How can a small helical protein grip a surface made mostly of loops? That was the problem posed by this site on SoxX, a sulfur oxidation c-type cytochrome from Gammaproteobacteria. Exposed backbone groups, charged side chains and small nonpolar patches lay side by side, and any polar group that a binder covered would need a partner to replace the water it lost.

The target sequence was: MKTIISLIFLLPLSCSAPMQTPTSAIKQAENPGKQITFSRDKGNCLACHEIEDGESPGNIGPALKNLPSRFNNKKQLRDQIWDATRFNPETSMPPFGKNKIISEIEIDQVVDYLWGIK

The starting design, an 81-residue minibinder, was: DDRERREELRRHIRRFLRRFLDFLRANGIPEPPIFAEFPGVELPPPRDLPPSPDPERLLRSYRRHAEWYLRIWRRLEAEEQ

This is the structural model for those sequences.
Amino acid sequence: MKTIISLIFLLPLSCSAPMQTPTSAIKQAENPGKQITFSRDKGNCLACHEIEDGESPGNIGPALKNLPSRFNNKKQLRDQIWDATRFNPETSMPPFGKNKIISEIEIDQVVDYLWGIK
Amino acid sequence: DDRERREELRRHIRRFLRRFLDFLRANGIPEPPIFAEFPGVELPPPRDLPPSPDPERLLRSYRRHAEWYLRIWRRLEAEEQ
Repeated sequence: MKTIISLIFLLPLSCSAPMQTPTSAIKQAENPGKQITFSRDKGNCLACHEIEDGESPGNIGPALKNLPSRFNNKKQLRDQIWDATRFNPETSMPPFGKNKIISEIEIDQVVDYLWGIK
Repeated sequence: DDRERREELRRHIRRFLRRFLDFLRANGIPEPPIFAEFPGVELPPPRDLPPSPDPERLLRSYRRHAEWYLRIWRRLEAEEQ
């Protein structure tokens, strides 16, 4: 009794199957402020600031910790990131918003991330 | 406008490069090659400042920031084409 039914092997040729590797990228996209903050192409904040979880931080600027103790609210922090030269004309901190280095949405995401770290 | 934005950002980059040059002079560190990758930048002579307390860490800061500004500078050049 030979009841082997030849199953049609309709395996989609999924070169798209490599999508399982972006799982870590998807989880990082769920915290886009952190990704922008640490991105060497966008925020590059670690170049000048010590930040929790950041390796080999620079020290041109102050450590970014407990920012609610230094700023009255998120808007004040946002204004600093948007154009730090309004508060210190001699600052080395880039005017991320005024000079469109990153987008307004990306600034909001960075602010949300930084406000929540220790 | 876009031209004014680009000019303002170039001024910030020049200010940064000046501070980097001052740091290098103050700590006896030779100019790294990246300065030559900013064509047309004229900087005043470096100031005689006291040495920095943590020059190796500060040098890493300046180098990373310079690399980031170089990418921005190249983007500005591409926009002008």

All the structures and outcomes described here were computed, and none was measured in an experiment.

The binder met the target with two helices. Helix 1 lay along the target stretch from Thr85 to Ile101, while helix 3 faced mainly the stretch from Arg40 to Ile60. Each variant was built on the best design so far, which we will call the working design, and was compared with it.

## Variant 1: position 58

Changing leucine 58 to phenylalanine, in binder helix 3, left predicted binding about the same. The leucine had rested against target Asn59 and Ile60. Phenylalanine kept both contacts, and its backbone formed a hydrogen bond to Asn59, while binder Glu67 lost its salt bridge to target Arg40. The ring apparently fitted without offering a net advantage, so leucine stayed.

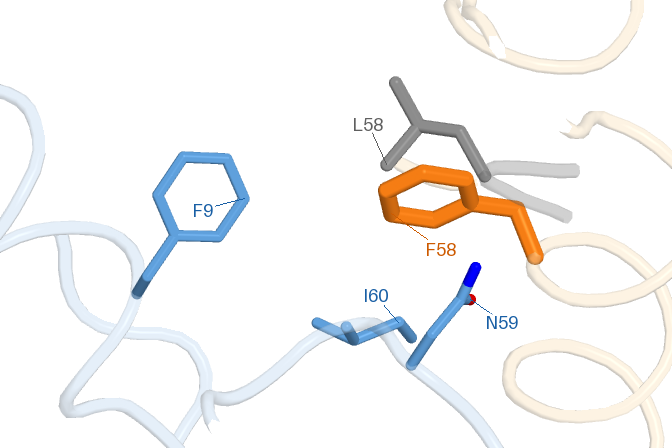
Binder leucine 58 (gray) to phenylalanine (orange), with target residues in blue, including Asn59 and Ile60. Each close-up shows one of several predicted models, with close polar atoms joined by dashes; the text follows the consensus of the predictions, so the two can differ.

## Variant 2: positions 19 and 68

The next variant combined arginine 19 to tyrosine with tryptophan 68 to arginine, and it came out behind in the prediction. In helix 1, Arg19 had made a salt bridge to target Glu90 and hydrogen bonds along the loop from Glu90 to Ser92. In helix 3, Trp68 had hydrogen-bonded to the backbone of target Lys42 and touched Asn44, Pro94, Phe96 and Ile101.

The variant could not be placed reliably on the target, so its new contacts were unknown. Either replacement might have caused the loss, and neither was kept.

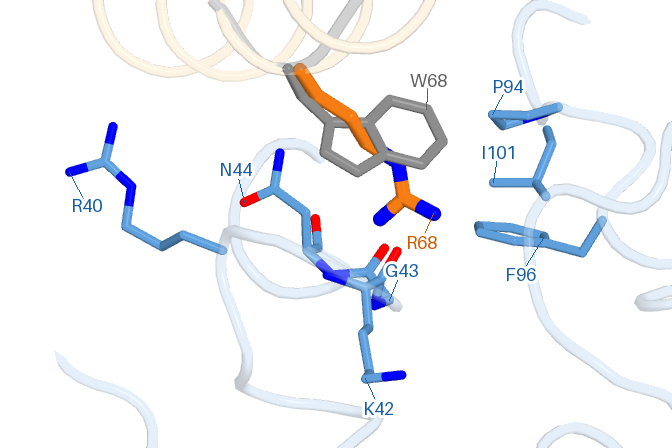
Tryptophan 68 to arginine, overlaid on the earlier design's pose, with target residues including Lys42, Asn44, Pro94 and Phe96.

## Variant 3: positions 64 and 65

Arginine 64 to histidine and histidine 65 to leucine, neighbours in helix 3, together made no clear difference to the prediction. Arg64 had lain against target Ala47 and Ser56 and bonded to the Ser56 backbone, whereas histidine only grazed Arg40, Asn44 and Ala47. Leu65 kept the contact with target Cys48 but gave up Pro94. The lost contacts were perhaps worth little, or were offset by a new one between binder His12 and target Ser92. The working design was unchanged.

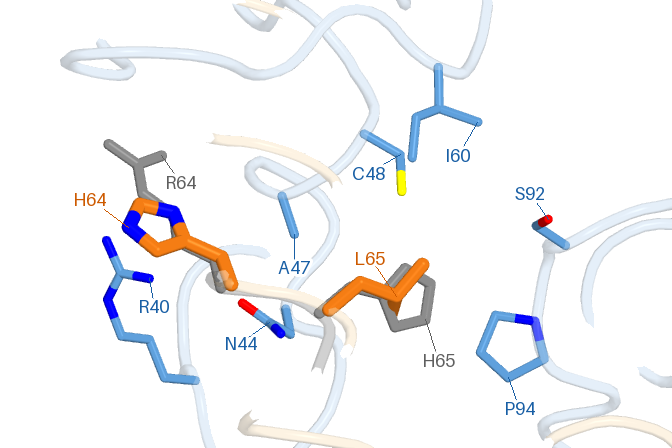
Arginine 64 to histidine and histidine 65 to leucine, near target Arg40, Asn44, Ala47, Cys48 and Pro94.

## Variant 4: position 61

Serine 61 to methionine brought a predicted loss. This small helix 3 residue had sat against target Ile60, hydrogen-bonding to the backbone of Ala47 and Asn59. No dependable arrangement of the complex emerged with methionine. A reasonable inference was that the longer side chain crowded the site while removing a useful hydroxyl, and serine was retained.

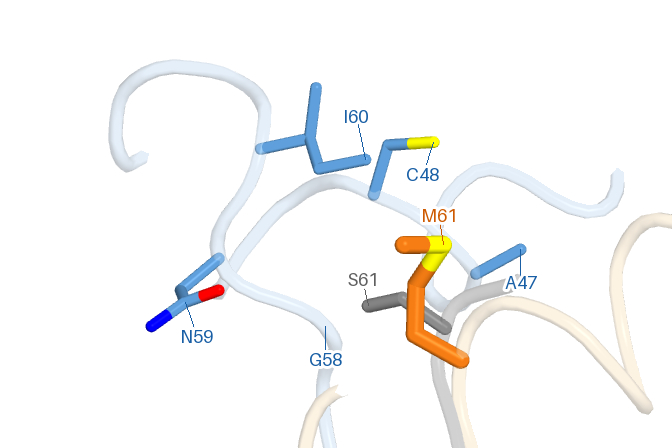
Serine 61 to methionine, among target Ala47, Cys48, Gly58, Asn59 and Ile60.

## Variant 5: positions 9 and 75

With leucine 9 to phenylalanine and arginine 75 to proline, predicted binding held level. Leu9, in helix 1, had touched target Asn99 and Ile101, and Arg75, in helix 3, had just brushed Ile101. Neither new residue held a consistent contact with the target. Proline usually disrupts a helix, but it may have mattered less so near the end of the chain. The pair was not carried forward.

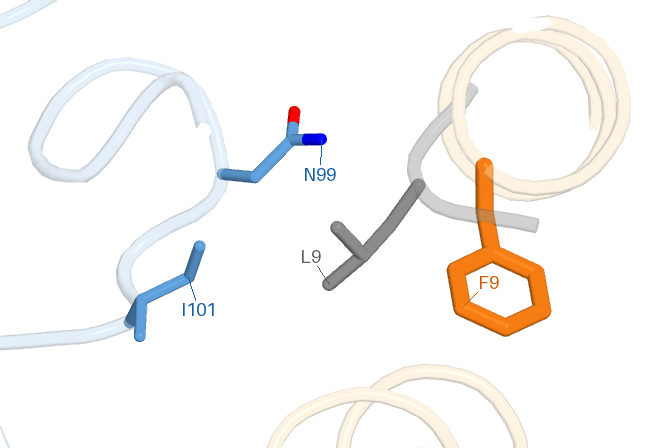
Leucine 9 to phenylalanine, shown with target Asn99 and Ile101.

## Variant 6: position 9

Leucine 9 to glycine was expected to reduce affinity. Glycine left no side chain to meet target Asn99 and Ile101, and the binder's placement became uncertain. Yet the phenylalanine variant had lost those same contacts without penalty, so they were unlikely to be the whole explanation. Glycine's flexibility and lack of bulk may have loosened helix 1 itself. Leucine remained.

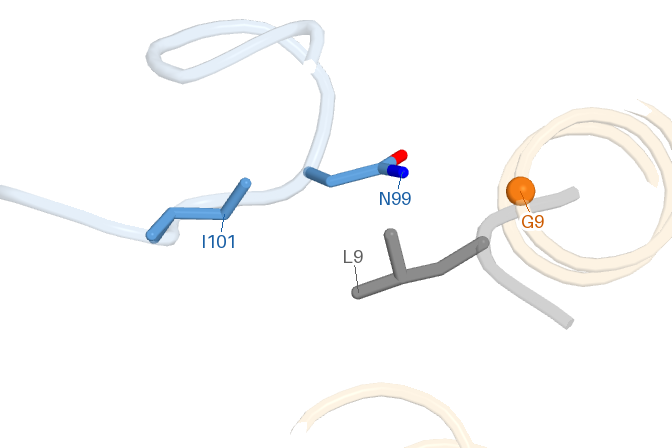
Leucine 9 to glycine, beside target Asn99 and Ile101.

## Variant 7: position 61

Predicted binding was weaker when we went from serine 61 to glutamine, and the replacement was dropped. Glutamine can form hydrogen bonds, but its amide lies farther from the helix than the serine hydroxyl. Although no trustworthy model of the complex was obtained, this result and the methionine result suggested that the space beside target Ala47 and Asn59 called for a short side chain.

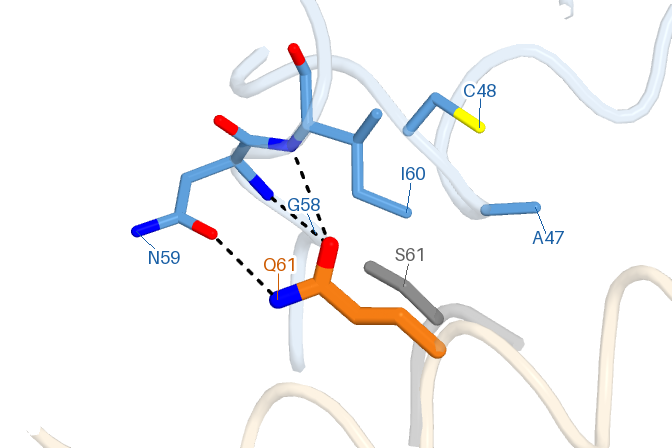
Serine 61 to glutamine, with target Ala47, Cys48, Gly58, Asn59 and Ile60.

## Variant 8: position 58

Leucine 58 to tyrosine finished even with the working design in the prediction. Tyrosine touched target Asn59 but no longer Ile60. Over in helix 1, binder His12 traded target Thr85 for contacts with Ser92, Met93 and Pro94. Neither aromatic residue had helped at position 58, which suggested that extra bulk there had little value. The starting sequence remained the working design.

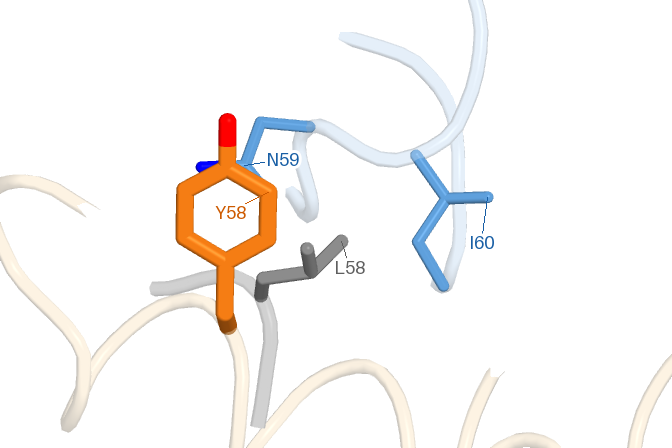
Leucine 58 to tyrosine, next to target Asn59 and Ile60.

## Variant 9: position 64

Arginine 64 to aspartate produced a predicted gain. Aspartate gave up arginine's contacts with target Ser56, stayed against Ala47 and formed a salt bridge with target Arg40. Binder His12 also shifted from target Thr85 to Pro94 and the Met93 backbone, although a similar shift had brought no gain in variant 8.

Charge was therefore the likelier explanation. A positive side chain near a target arginine had become a negative one, offering an attraction that the largely neutral histidine of variant 3 could not. Asp64 entered the working design.

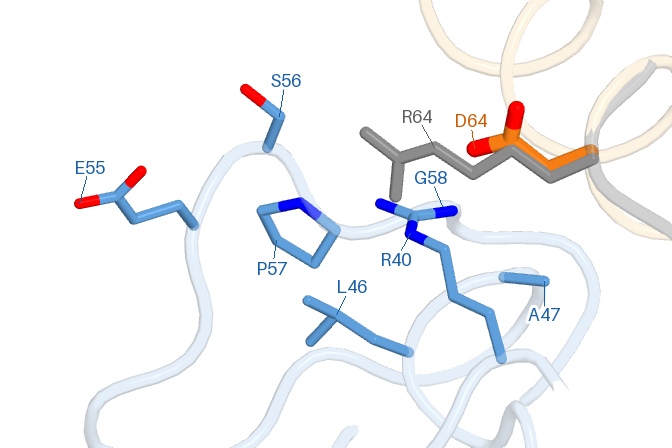
Arginine 64 to aspartate, with target residues including Arg40, Ala47 and Ser56.

## Variant 10: position 68

Tryptophan 68 to tyrosine came out far ahead in the prediction. Tyrosine preserved the hydrogen bond to the backbone of target Lys42 and the contact with Asn44, and it now lay against Lys42 as well. It gave up target Pro94, Phe96 and Ile101. Next door, binder Tyr69 gained a hydrogen bond to the backbone of target Ser92.

Notice that the gain came despite the loss of those nonpolar contacts. The smaller ring may have let helix 3 settle more comfortably against the loops while still supplying a hydrogen bond donor. Tyr68 was carried forward with Asp64.

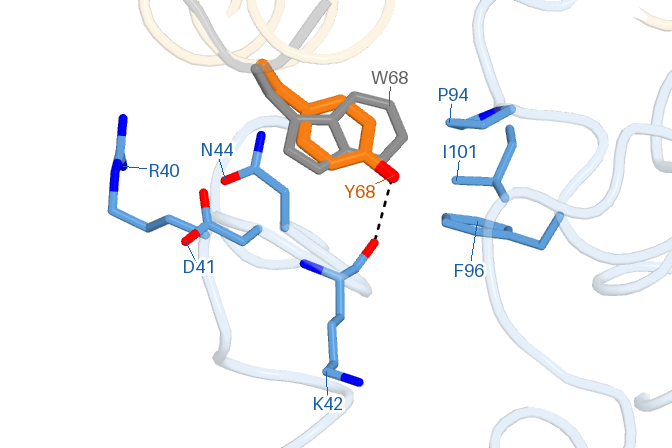
Tryptophan 68 to tyrosine, with target Lys42, Asn44, Pro94, Phe96 and Ile101 among the residues drawn.

## Variant 11: positions 9 and 62

Pairing leucine 9 to threonine with tyrosine 62 to valine led to a large predicted loss. Thr9 still reached target Asn99 but not Ile101. In helix 3, Val62 scarcely met target Ile60, which the tyrosine had leaned on. Binder Leu58 also lost target Asn59 and Ile60, and new contacts from binder Phe20, Arg57 and Arg60 did not compensate.

Both new side chains branch close to the backbone, which tends to suit helices poorly. That, or the disturbed packing around Ile60, could have explained the result, but the two replacements could not be separated. Both were discarded.

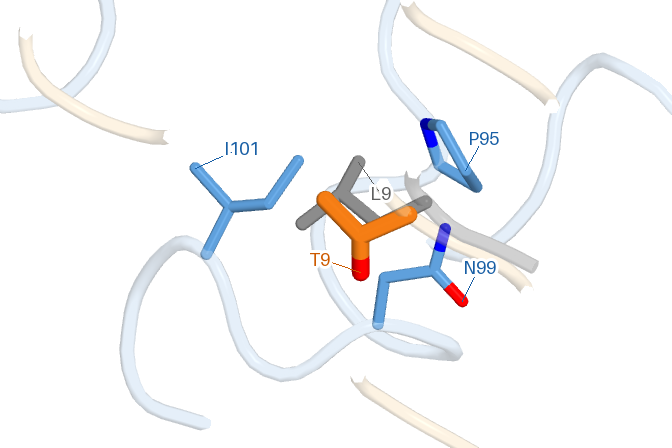
Leucine 9 to threonine, near target Pro95, Asn99 and Ile101.

## Variant 12: positions 12 and 61

Histidine 12 to leucine, together with serine 61 to threonine, was far inferior by the computed score. His12 had nestled against target Thr91, Ser92, Pro94 and Pro95 and bonded to the Met93 backbone, whereas leucine kept only Pro95. Thr61 touched target Cys48, Gly58 and Ile60 but made none of serine's hydrogen bonds to the backbone of Ala47, Asn59 and Ile60, despite having a hydroxyl of its own.

Both helices had thus lost bonds to the target backbone, a plausible cause of the decline, though each one's share was unknown. Neither replacement was adopted.

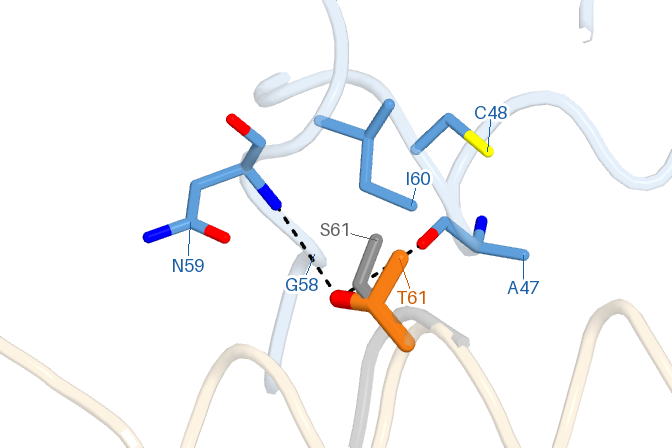
Serine 61 to threonine, surrounded by target Ala47, Cys48, Gly58, Asn59 and Ile60.

## Variant 13: position 64

Aspartate 64 to glutamate was expected to leave affinity much as it was. Glutamate reproduced both the salt bridge to target Arg40 and the contact with Ala47. This supported the idea that negative charge mattered more here than exact length. Aspartate stayed in the working design.

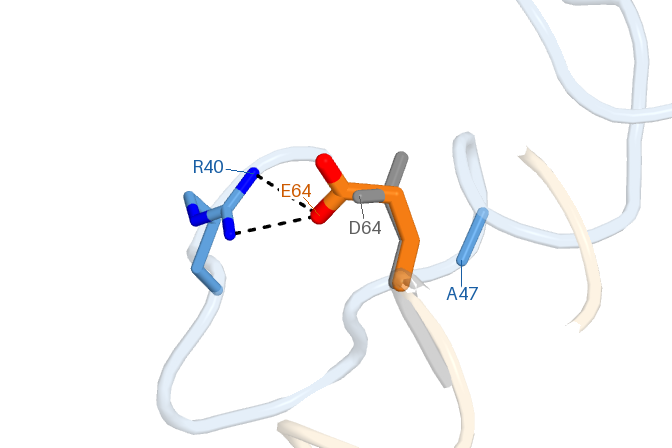
Aspartate 64 to glutamate, with target Arg40 and Ala47.

## Variant 14: positions 19 and 58

After arginine 19 to lysine and leucine 58 to glutamate, predicted binding was stronger. Lys19 still touched target Glu90 and bonded to its backbone, but lacked arginine's salt bridge. Glu58 kept target Ile60 and let go of Asn59, while binder Arg57 gained a hydrogen bond to the backbone of target Gly58.

These contacts did not clearly explain the gain, and neither replacement was tested alone. Both joined the working design.

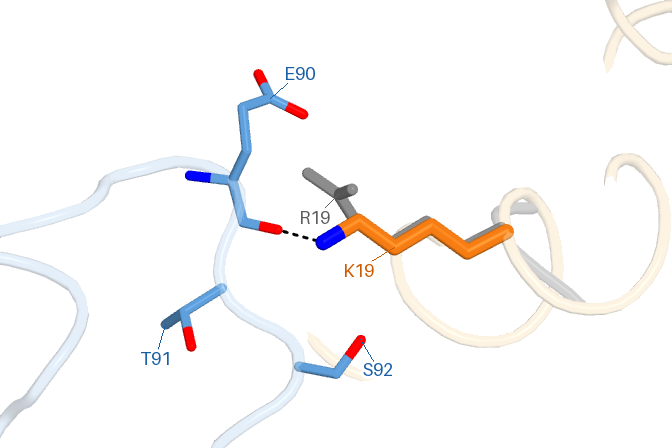
Arginine 19 to lysine, alongside target Glu90, Thr91 and Ser92.

## Variant 15: positions 12 and 71

Histidine 12 to methionine with arginine 71 to serine fell behind in the prediction. Methionine touched target Thr85 and Pro95 but lost Ser92, Pro94 and the hydrogen bond to Met93. In helix 3, Arg71 had bonded to the backbone of target Arg40, despite their like charges, and formed a salt bridge with Asp41. Serine made no lasting contact, and the bridge from binder Glu67 to target Arg40 disappeared too. Lost polar interactions at either position could have been responsible, and the pair was set aside.

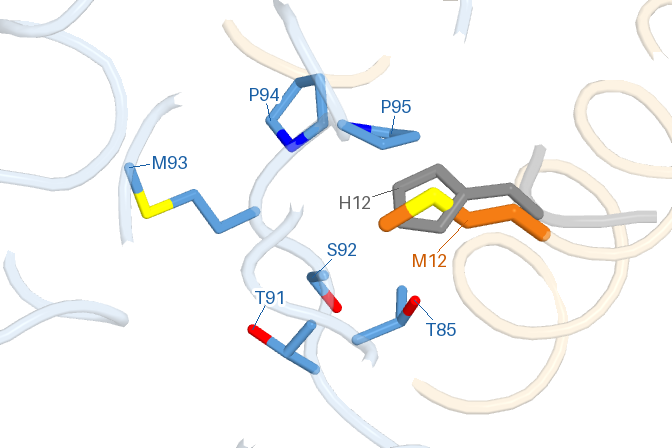
Histidine 12 to methionine, with target Thr85 and the loop from Thr91 to Pro95.

## Variant 16: positions 54 and 57

Aspartate 54 to tyrosine and arginine 57 to isoleucine gave neither a predicted gain nor a loss. Position 54, in a binder loop, only skimmed target Asn59 with either side chain. In helix 3, Ile57 lay against target Gly58 and Asn59, giving up arginine's salt bridge to Glu50 and its hydrogen bonds to the Pro57 and Gly58 backbone. New packing, including that of binder Arg60 against target Ser56, may have balanced those losses. The working design was kept as it stood.

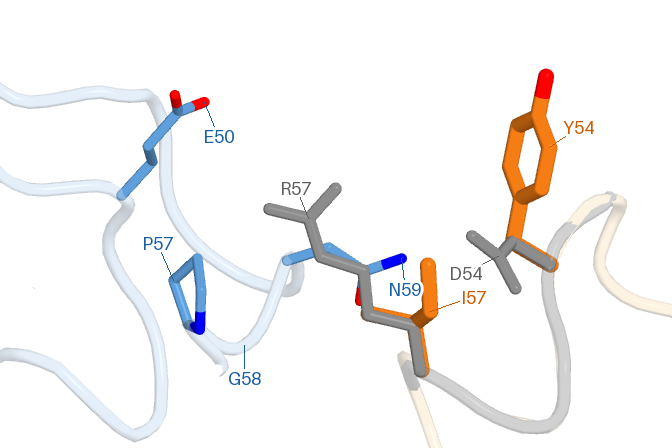
Arginine 57 to isoleucine and aspartate 54 to tyrosine, with target Glu50, Pro57, Gly58 and Asn59.

## The resulting design

The best design overall was variant 14, which came out far ahead of the start in the prediction. It carried arginine 19 to lysine, leucine 58 to glutamate, arginine 64 to aspartate and tryptophan 68 to tyrosine, and its interface was modelled with confidence.

Its sequence was: DDRERREELRRHIRRFLRKFLDFLRANGIPEPPIFAEFPGVELPPPRDLPPSPDPERELRSYRDHAEYYLRIWRRLEAEEQ

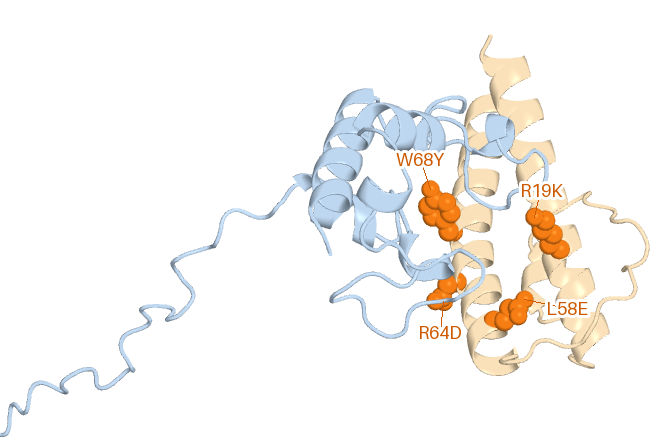
The whole final complex, with the target in pale blue, the binder in pale orange and the side chains that differ from the start as orange spheres.

So what did this target want from a binder? Above all, the predictions favored side chains sized to meet the backbone of its loops. On helix 3, that meant serine at 61, beside target Ala47, Asn59 and Ile60, and tyrosine over tryptophan at 68, reaching target Lys42. They also favored either acidic residue at 64, near target Arg40, although that salt bridge was not evident in the final model, where binder Glu67 paired with Arg40.

The case for binder His12 at target Met93, Tyr62 at Ile60 and Arg71 at Asp41 was less direct, because each was replaced only as part of a pair. Lys19 and Glu58 were likewise favored only together. Position 9 did best with a bulky nonpolar residue, while positions 57, 58 and 65 accepted quite different chemistry.

The predictions argued against larger side chains at 61 and glycine at 9. More tentatively, they disfavored threonine at 9 combined with valine at 62, tyrosine at 19 combined with arginine at 68, and nonpolar replacements at 12 that gave up the hydrogen bond to the target backbone.